Swaps in a nanobody against an HNH domain-containing protein

The target is an HNH domain-containing protein from a Pseudonocardiales bacterium, possibly just one domain of it.

Target sequence: MLRDQLDPAAAIRHAETVCLDSGKTNRTPCWICGRPIRYARAAVHRLIGVADGGDPTDPDNLVPAHRSCAPVPNSRRW

Starting nanobody, numbered sequentially along the chain: QVQLVESGGGLVQAGGSLRLSCAASGSISYNYYMGWYRQAPGKQRELVAAINSNGDVKYADSVKGRFTLSRDNAKNTVYLQMNSLKPEDTAVYYCNVYSGSDYWGQGTQVTVSS

Folding the sequences together gives this model.
């Protein structure tokens, strides 16, 4: 538990930075469409949204995606 | 409009195996992923595994090494092979398609007895 004991927002920013910065080449494929993501267009998509109990920092809950491929979190409201 | 049909749930003893299937039909864009989520009584839904069209899979830590998610893109169908089942795997398992928004199946019960 790196920084979430001290500052939850910093822990979230760190996890998102790790998700999007998969290499120095800035050529991380969008997990959904497979095409490259540029930094200014990159978004972190959560496979289960925080409002539905998803862990905001879990690397297995975060994937890189174009904002257009993932305009909303994946969430269950049934 | 997307329809999801799950199958393969049931009752099994600890250490056993089950294989879940989920077929998607209807209007699905090509930019989507599918997966399985589960919900035990009194708990929030959690991710089990999700697979994109390239076959890349994200697994929850609790199932890594025991569950395998695979996909038949031609049939819009995913399969979850669940091995070495434990009582804590007991839950309703829900199939999911994400294609700009989320779509969910009705769920299939998996019960693992000790």
């Amino acid at each position: 538990m790196l920084r979430d004991q001290l500052d939850p927002a910093a822990a979230i920013r760190h996890a998102e930075t790790v998700c999007l910065d998969s290499g120095k080449t800035n050529r991380t494929p969008c997990w959904i469409c497979g095409r490259p993501i540029r930094y200014a267009r990159a978004a972190v998509h959560r496979l289960i949204g925080v409002a539905d109990g998803g862990d905001p920092t879990d690397p297995d809950n975060l994937v890189p995606a174009h904002r257009s491929c993932a305009p909303v979190p994946n969430s269950r409201r049934w | 409009q997307v329809q999801l049909v799950e199958s393969g749930g049931g009752l099994v003893q600890a250490g056993g195996s089950l294989r879940l299937s989920c077929a998607a039909s209807g209007s699905i864009s090509y930019n989507y992923y599918m997966g399985w989520y589960r919900q035990a009584p009194g708990k929030q839904r959690e991710l089990v595994a999700a697979i994109n069209s390239n076959g890349d899979v994200k697994y929850a830590d609790s199932v890594k090494g025991r569950f395998t998610l695979s996909r038949d893109n031609a049939k819009n169908t995913v399969y979850l092979q669940m091995n070495s089942l434990k009582p804590e795997d007991t839950a309703v398992y829900y199939c999911n398609v994400y294609s700009g928004s989320d779509y969910w199946g009705q769920g299939t019960q998996v019960t693992v007895s000790s």

Every structure and outcome here is a computer prediction, and none comes from a lab measurement.

1. How does N54D/N96D change binding to the target? It leaves predicted binding about as is. In the binder's CDR2, position 54 only grazes target G34 either way, while in CDR3, D96 hydrogen-bonds to target N74 as N96 did. The acids resemble the amides in shape, which may explain the tolerance. The starting design remains the running best.

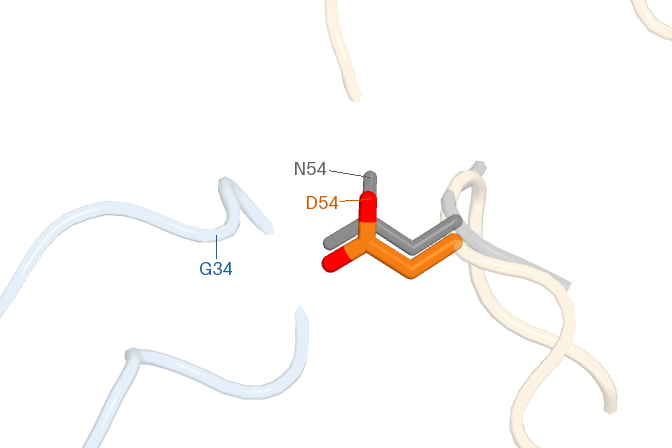
Binder swap N54D near target G34, with the old side chain gray, the new one orange and target residues blue. Throughout, dashed lines are the polar contacts of just the one model drawn; some don't hold up in repeat predictions, and the text doesn't count them.

2. What would you expect from V57I/D102S? Expect stronger binding, probably. The binder's I57 in CDR2 now brushes target W31, and its position 102 in CDR3 trades faint contacts with target N74, S75 and R76 for one with D52. Binder Q44, R45 and K58 gain contacts with target D55, G53 and D60 respectively, though binder Y37 loses a hydrogen bond. Removing a charge may ease the approach to this acidic stretch. Both swaps enter the running best.

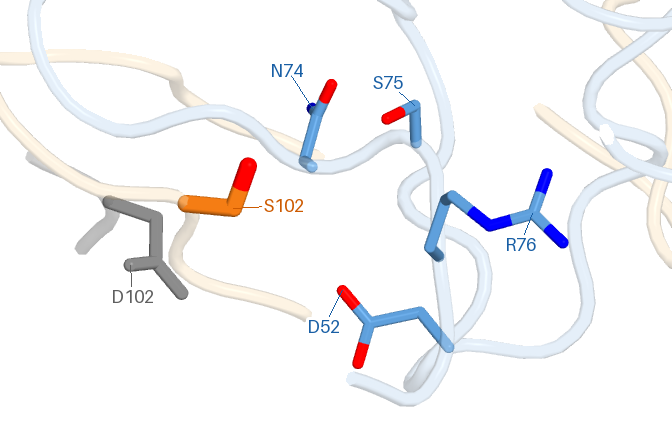
Binder swap D102S with target D52, N74, S75 and R76.

3. Which binds more strongly, N54G/Y98R or the running best? The running best does, in the prediction. In CDR3, binder Y98 packs against target I32 and H45 and hydrogen-bonds to the C69 backbone, whereas arginine barely reaches H45. Binder G54 gives up only a faint touch, so the missing ring is the likelier cause.

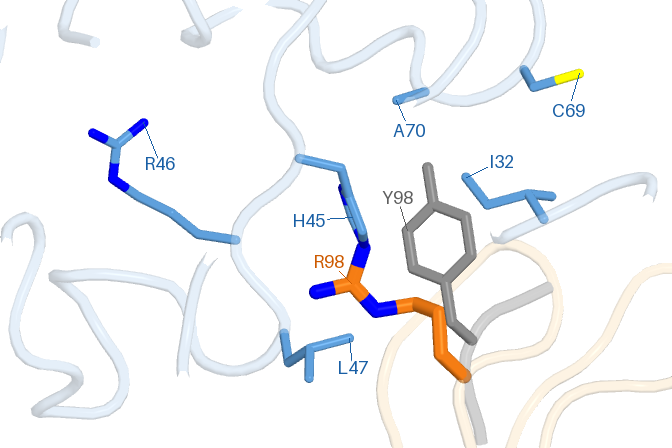
Binder swap Y98R with target I32, H45 and C69.

4. What does A50S/I51M do to binding? It sharply erodes predicted binding. Both CDR2 positions skim target W31 before and after, so their own contacts explain little. Elsewhere, binder Y33 gains a hydrogen bond, but binder R45 loses its backbone bond to target G53 and binder Y98 leaves target I32.

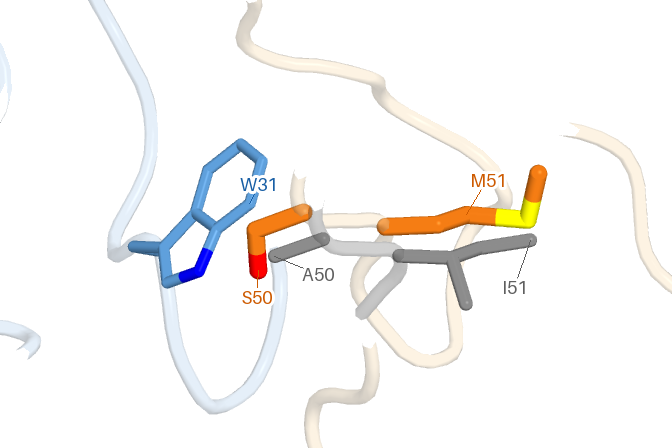
Binder swaps A50S/I51M beside target W31.

5. What should happen with Y33V/Y98K? Expect much weaker binding. In CDR1, binder Y33 lies against target W31, I32, H45 and L47 and hydrogen-bonds to H45. Valine keeps only W31 and adds P71. Binder K98 abandons target I32 and H45 for L47, P71 and V72. The new contacts seem a poor substitute for two broad rings.

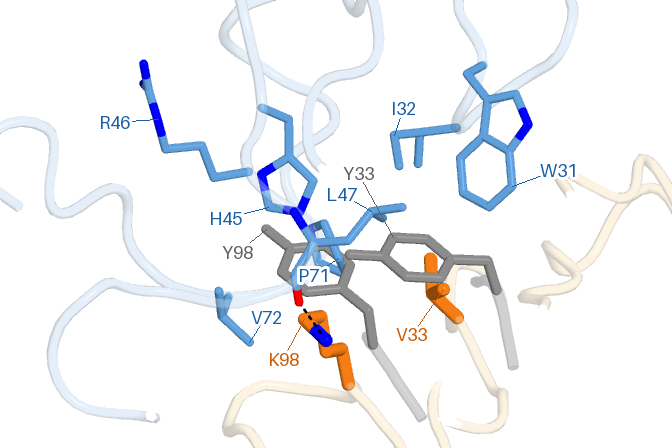
Binder swaps Y33V/Y98K with target W31, I32, H45, L47, P71 and V72.

6. How does N52F/D56W rank against the running best? The running best is predicted to bind far more strongly. In CDR2, binder F52 still rests on target W31 but cannot make the asparagine's hydrogen bond to its backbone. Binder W56 adds packing on target T28, P29 and W31, apparently too little to compensate, and its bulk may itself be a burden.

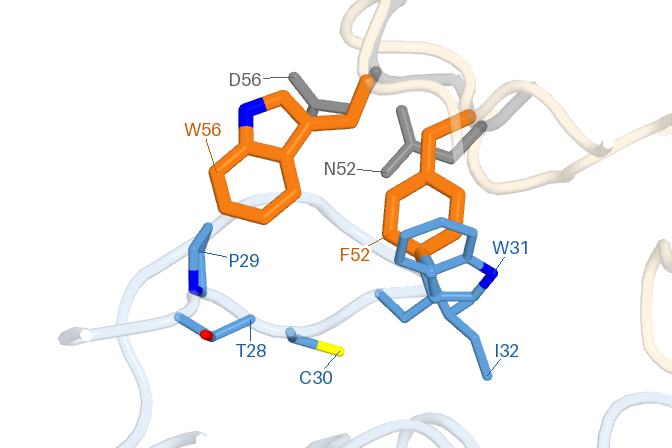
Binder swaps N52F/D56W with target T28, P29 and W31.

7. How does Y33F/I57Y affect binding? Modelled binding falls steeply. Binder F33 keeps the tyrosine's packing but lacks the hydroxyl, and the hydrogen bond to target H45 disappears. That bond may matter greatly. However, binder Y57 adds bulk while still only brushing target W31, and binder R45 loses its bond to target G53, so the cause is not isolated.

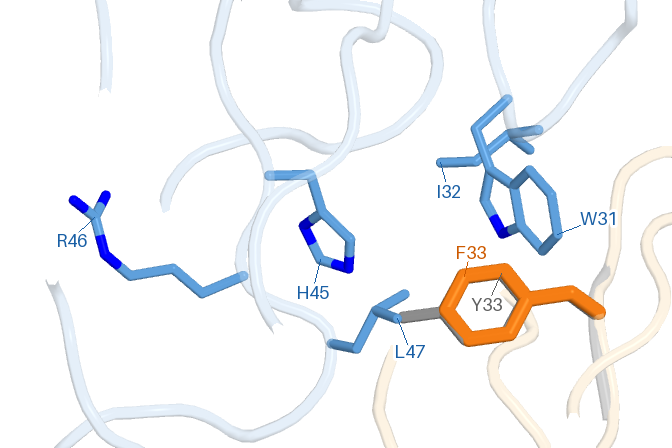
Binder swap Y33F with target W31, I32, H45 and L47.

8. What would you expect from Y33W/S53G? Expect far weaker binding. Binder W33 covers the same target residues as tyrosine, without bonding to H45. In CDR2, glycine removes the hydrogen bond from binder S53 to the target I32 backbone. Binder Y98 also loses its packing on target I32 and H45, perhaps displaced by the larger ring.

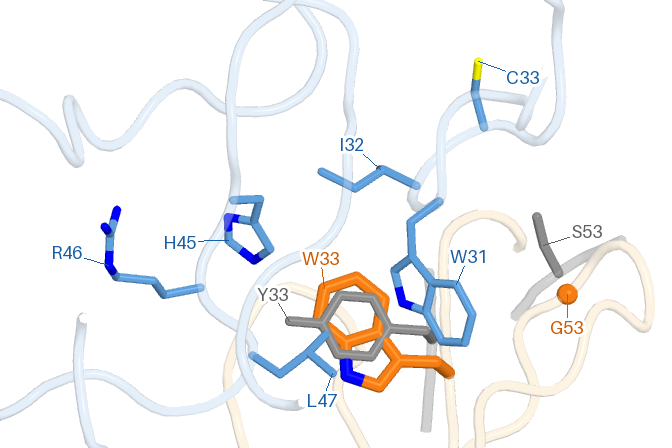
Binder swaps Y33W/S53G with target W31, I32, H45 and L47.

9. Which is stronger, Y33I/S53G or the running best? The prediction favors the running best by a wide margin. Binder I33 retains target W31, I32 and L47 but misses H45, and binder G53 again forfeits the bond to target I32. Hydrophobic contact alone seems insufficient here.

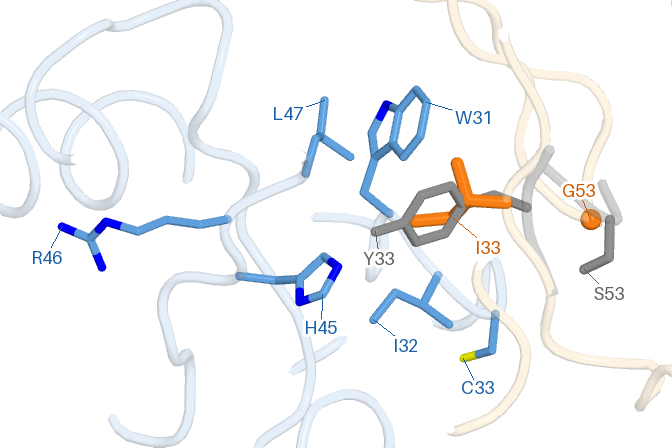
Binder swaps Y33I/S53G with target W31, I32, H45 and L47.

10. How does N52D/D56H change binding? It greatly weakens predicted binding. Binder D52 stays against target W31 but loses the backbone hydrogen bond, plausibly because aspartate cannot donate one as asparagine can. Binder H56, like the aspartate it replaces, hardly touches target W31.

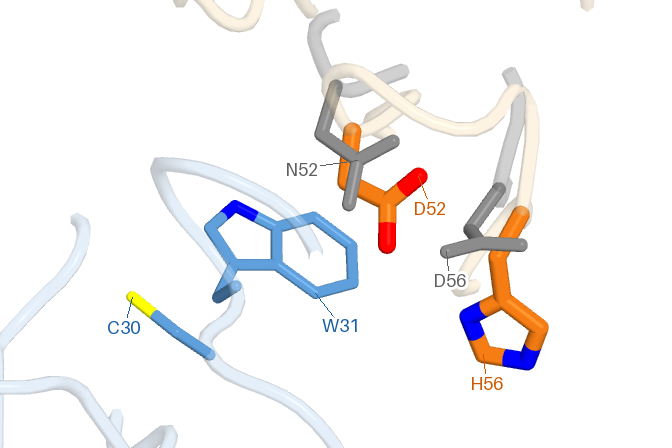
Binder swaps N52D/D56H with target C30 and W31.

11. What is the outlook for Y33A/S53N? Expect a large loss of binding. Binder A33 leaves only faint contact with target W31 and I32, and binder K58 slips off target L47. Binder N53 bonds backbone to backbone with target I32 and packs on C33, which apparently cannot offset the missing ring.

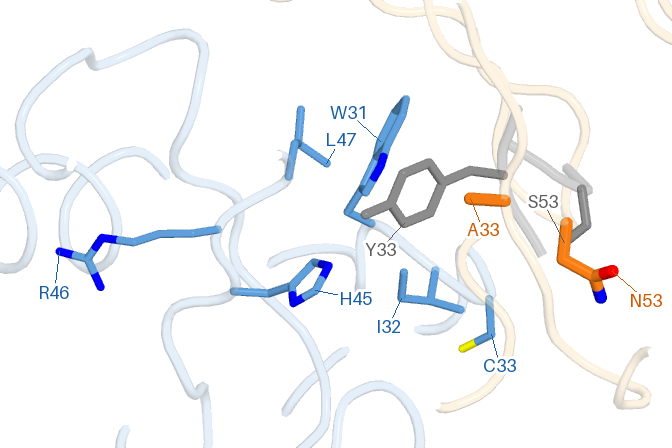
Binder swaps Y33A/S53N with target W31, I32, C33, H45 and L47.

12. Where does S53P/Y98I stand against the running best? Its predicted binding is far weaker. The model cannot settle on a reliable placement, so the new contacts are unknown. The swaps remove the binder's serine hydroxyl and tyrosine ring, both at positions contacting target I32, and proline may also strain CDR2.

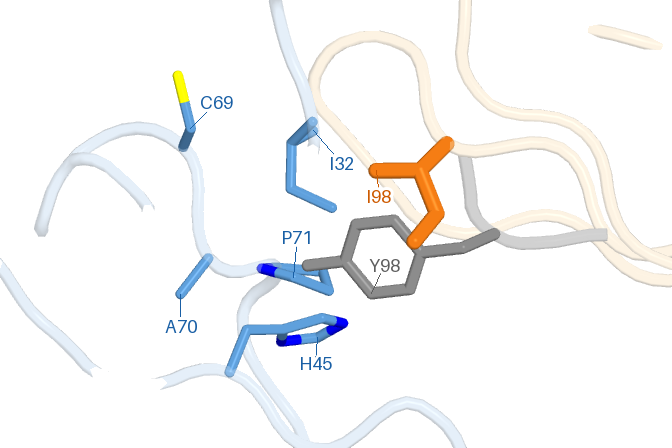
Binder swap Y98I with target I32, H45 and C69.

13. What does Y30G/D56M do to binding? It boosts predicted binding. Binder position 30 in CDR1 has no stable target contact either way. Binder M56 packs against target P29 and W31, where aspartate only skimmed W31, and a flexible nonpolar chain plausibly suits those rings, although the glycine may contribute too. Binder L47 gains target D60, while binder Y98 loses target I32. Both swaps join the running best.

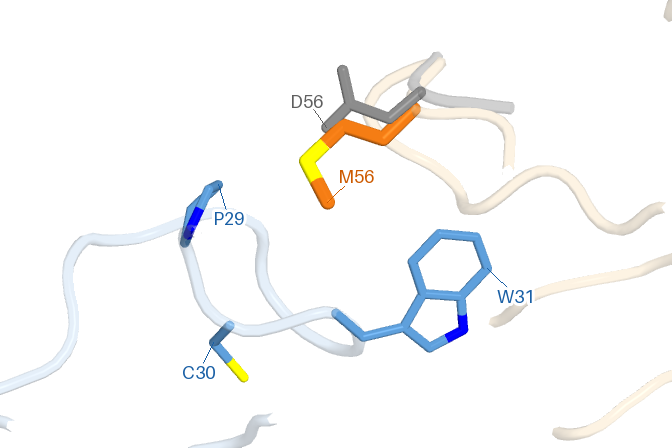
Binder swap D56M with target P29, C30 and W31.

14. What would you expect from K58N/Y98L? Expect much weaker binding. In CDR2, binder K58 stretches across target W31, L47, D60 and V63, while the shorter asparagine reaches only W31. Binder L98 loses target H45 and just grazes L47. Lysine probably fits because its long chain covers nonpolar residues and brings a positive charge near an acid.

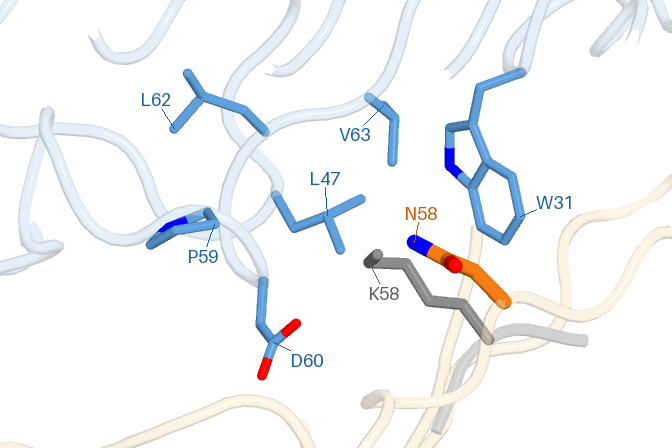
Binder swap K58N with target W31, L47, D60 and V63.

15. Which binds more strongly, A50M/I57W or the running best? The running best, by a large computed margin. Neither larger side chain finds a new partner beyond target W31. Meanwhile binder framework residues Y37, Q44 and W104 lose contacts with target L47, D55 and D52 respectively, suggesting that the bulk disturbs how the nanobody sits.

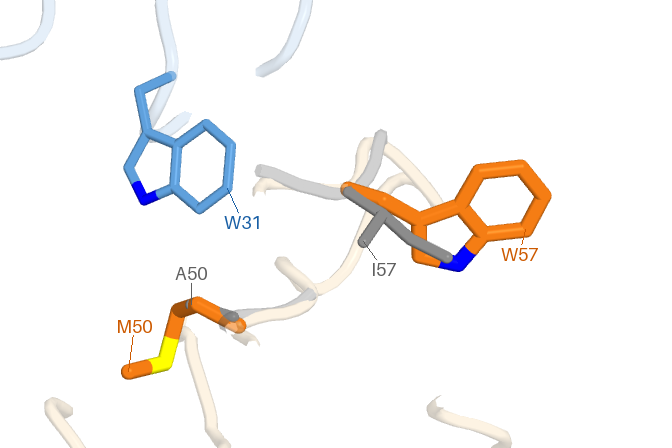
Binder swaps A50M/I57W beside target W31.

16. How does A50I/Y98F affect binding? It erodes predicted binding. Binder I50 adds target L47 to its W31 contact, and binder F98 adds target I32 to H45. Yet the nanobody shifts, pulling its Q44 off target D55 and its L47 off target L47 and D60. The local gains seem to cost framework contacts.

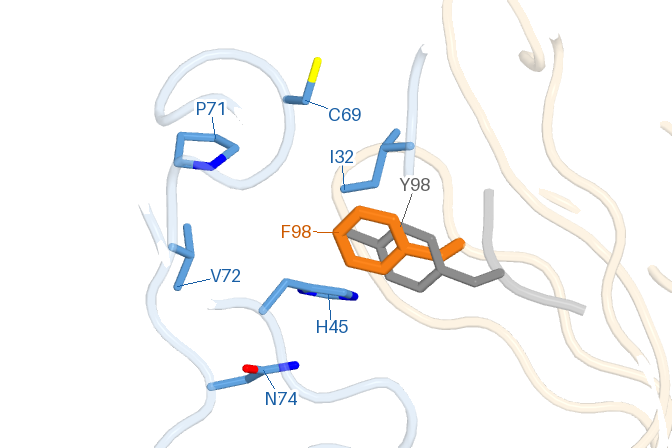
Binder swap Y98F with target I32, H45 and V72.

17. What should happen with Y33K/S101P? Expect far weaker binding. Binder K33 only brushes target W31 and I32, losing L47 and the bond to H45, and a charged chain probably suits this largely nonpolar patch poorly. In CDR3, binder P101 gives up the serine's contact with target N74. Binder N31 and Y98 lose their packing too.

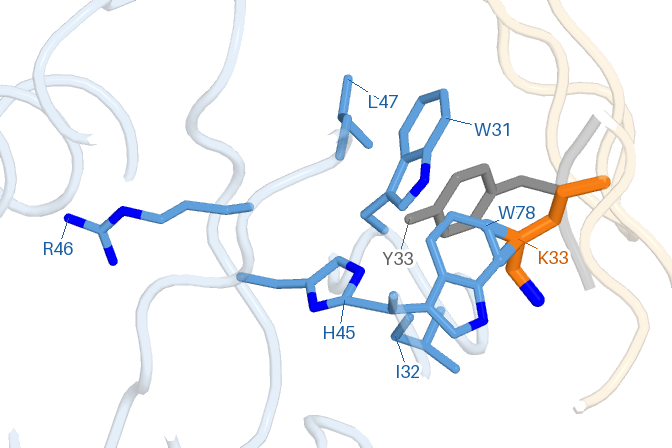
Binder swap Y33K with target W31, I32, H45 and L47.

18. How does Y98L/S102Q rank against the running best? The running best is predicted to bind more strongly. Binder L98 barely meets target H45 and V72, while binder Q102 gains a hydrogen bond to the target L47 backbone. The drop is milder than with K58N/Y98L, hinting that K58N is costly, that S102Q helps, or both.

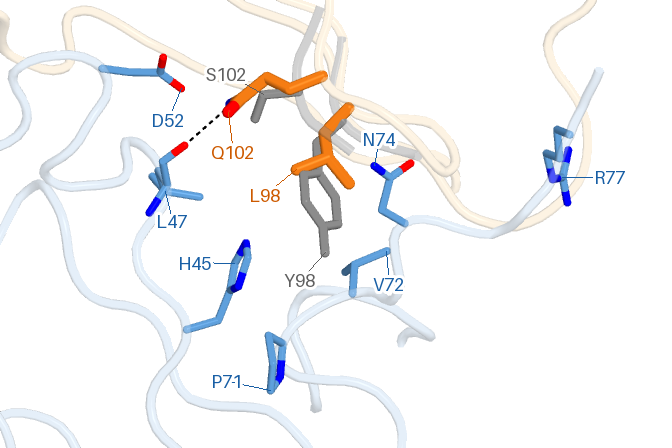
Binder swaps Y98L/S102Q with target H45, L47, D52 and V72.

The best design overall is variant 13, carrying Y30G/D56M/V57I/D102S. It has a confidently modelled interface and is predicted to bind far better than the start.

Final sequence: QVQLVESGGGLVQAGGSLRLSCAASGSISGNYYMGWYRQAPGKQRELVAAINSNGMIKYADSVKGRFTLSRDNAKNTVYLQMNSLKPEDTAVYYCNVYSGSSYWGQGTQVTVSS

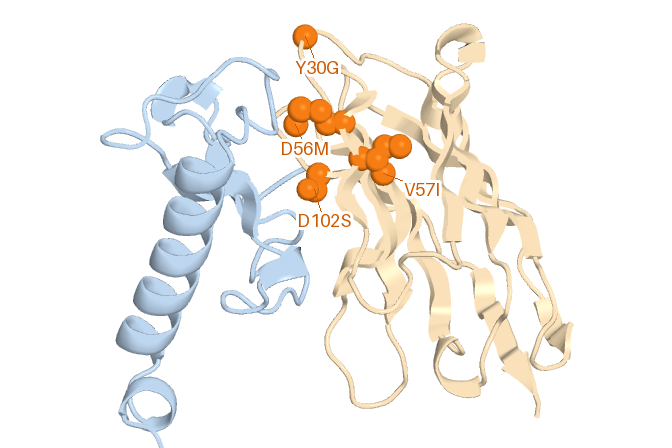
The whole final complex, with the target pale blue, the binder pale orange and side chains that differ from the start as orange spheres.

What does this target want from a binder? The predictions favor covering its W31, I32, H45 and L47 with nonpolar surface and well-placed hydrogen bonds, though the paired swaps make each single preference an inference. On the binder, they favor Y33 for both its ring and its bond to target H45, Y98 beside that histidine, N52 bonding to the target W31 backbone, and serine at 53. They also favor a long, positive K58, a flexible nonpolar M56 against target P29 and W31, a small A50, a moderate I57 and an uncharged S102. Binder framework residues Y37, Q44, R45, L47 and W104 extend the interface over target L47, I48, D52, D55 and D60.

The predictions disfavor replacing either key binder tyrosine, even with another aromatic residue, as well as removing the hydrogen-bond donor at 52, shortening 58, enlarging 50, or putting large rings at 56 or 57. Added contacts repeatedly fail to make up for the loss of existing ones.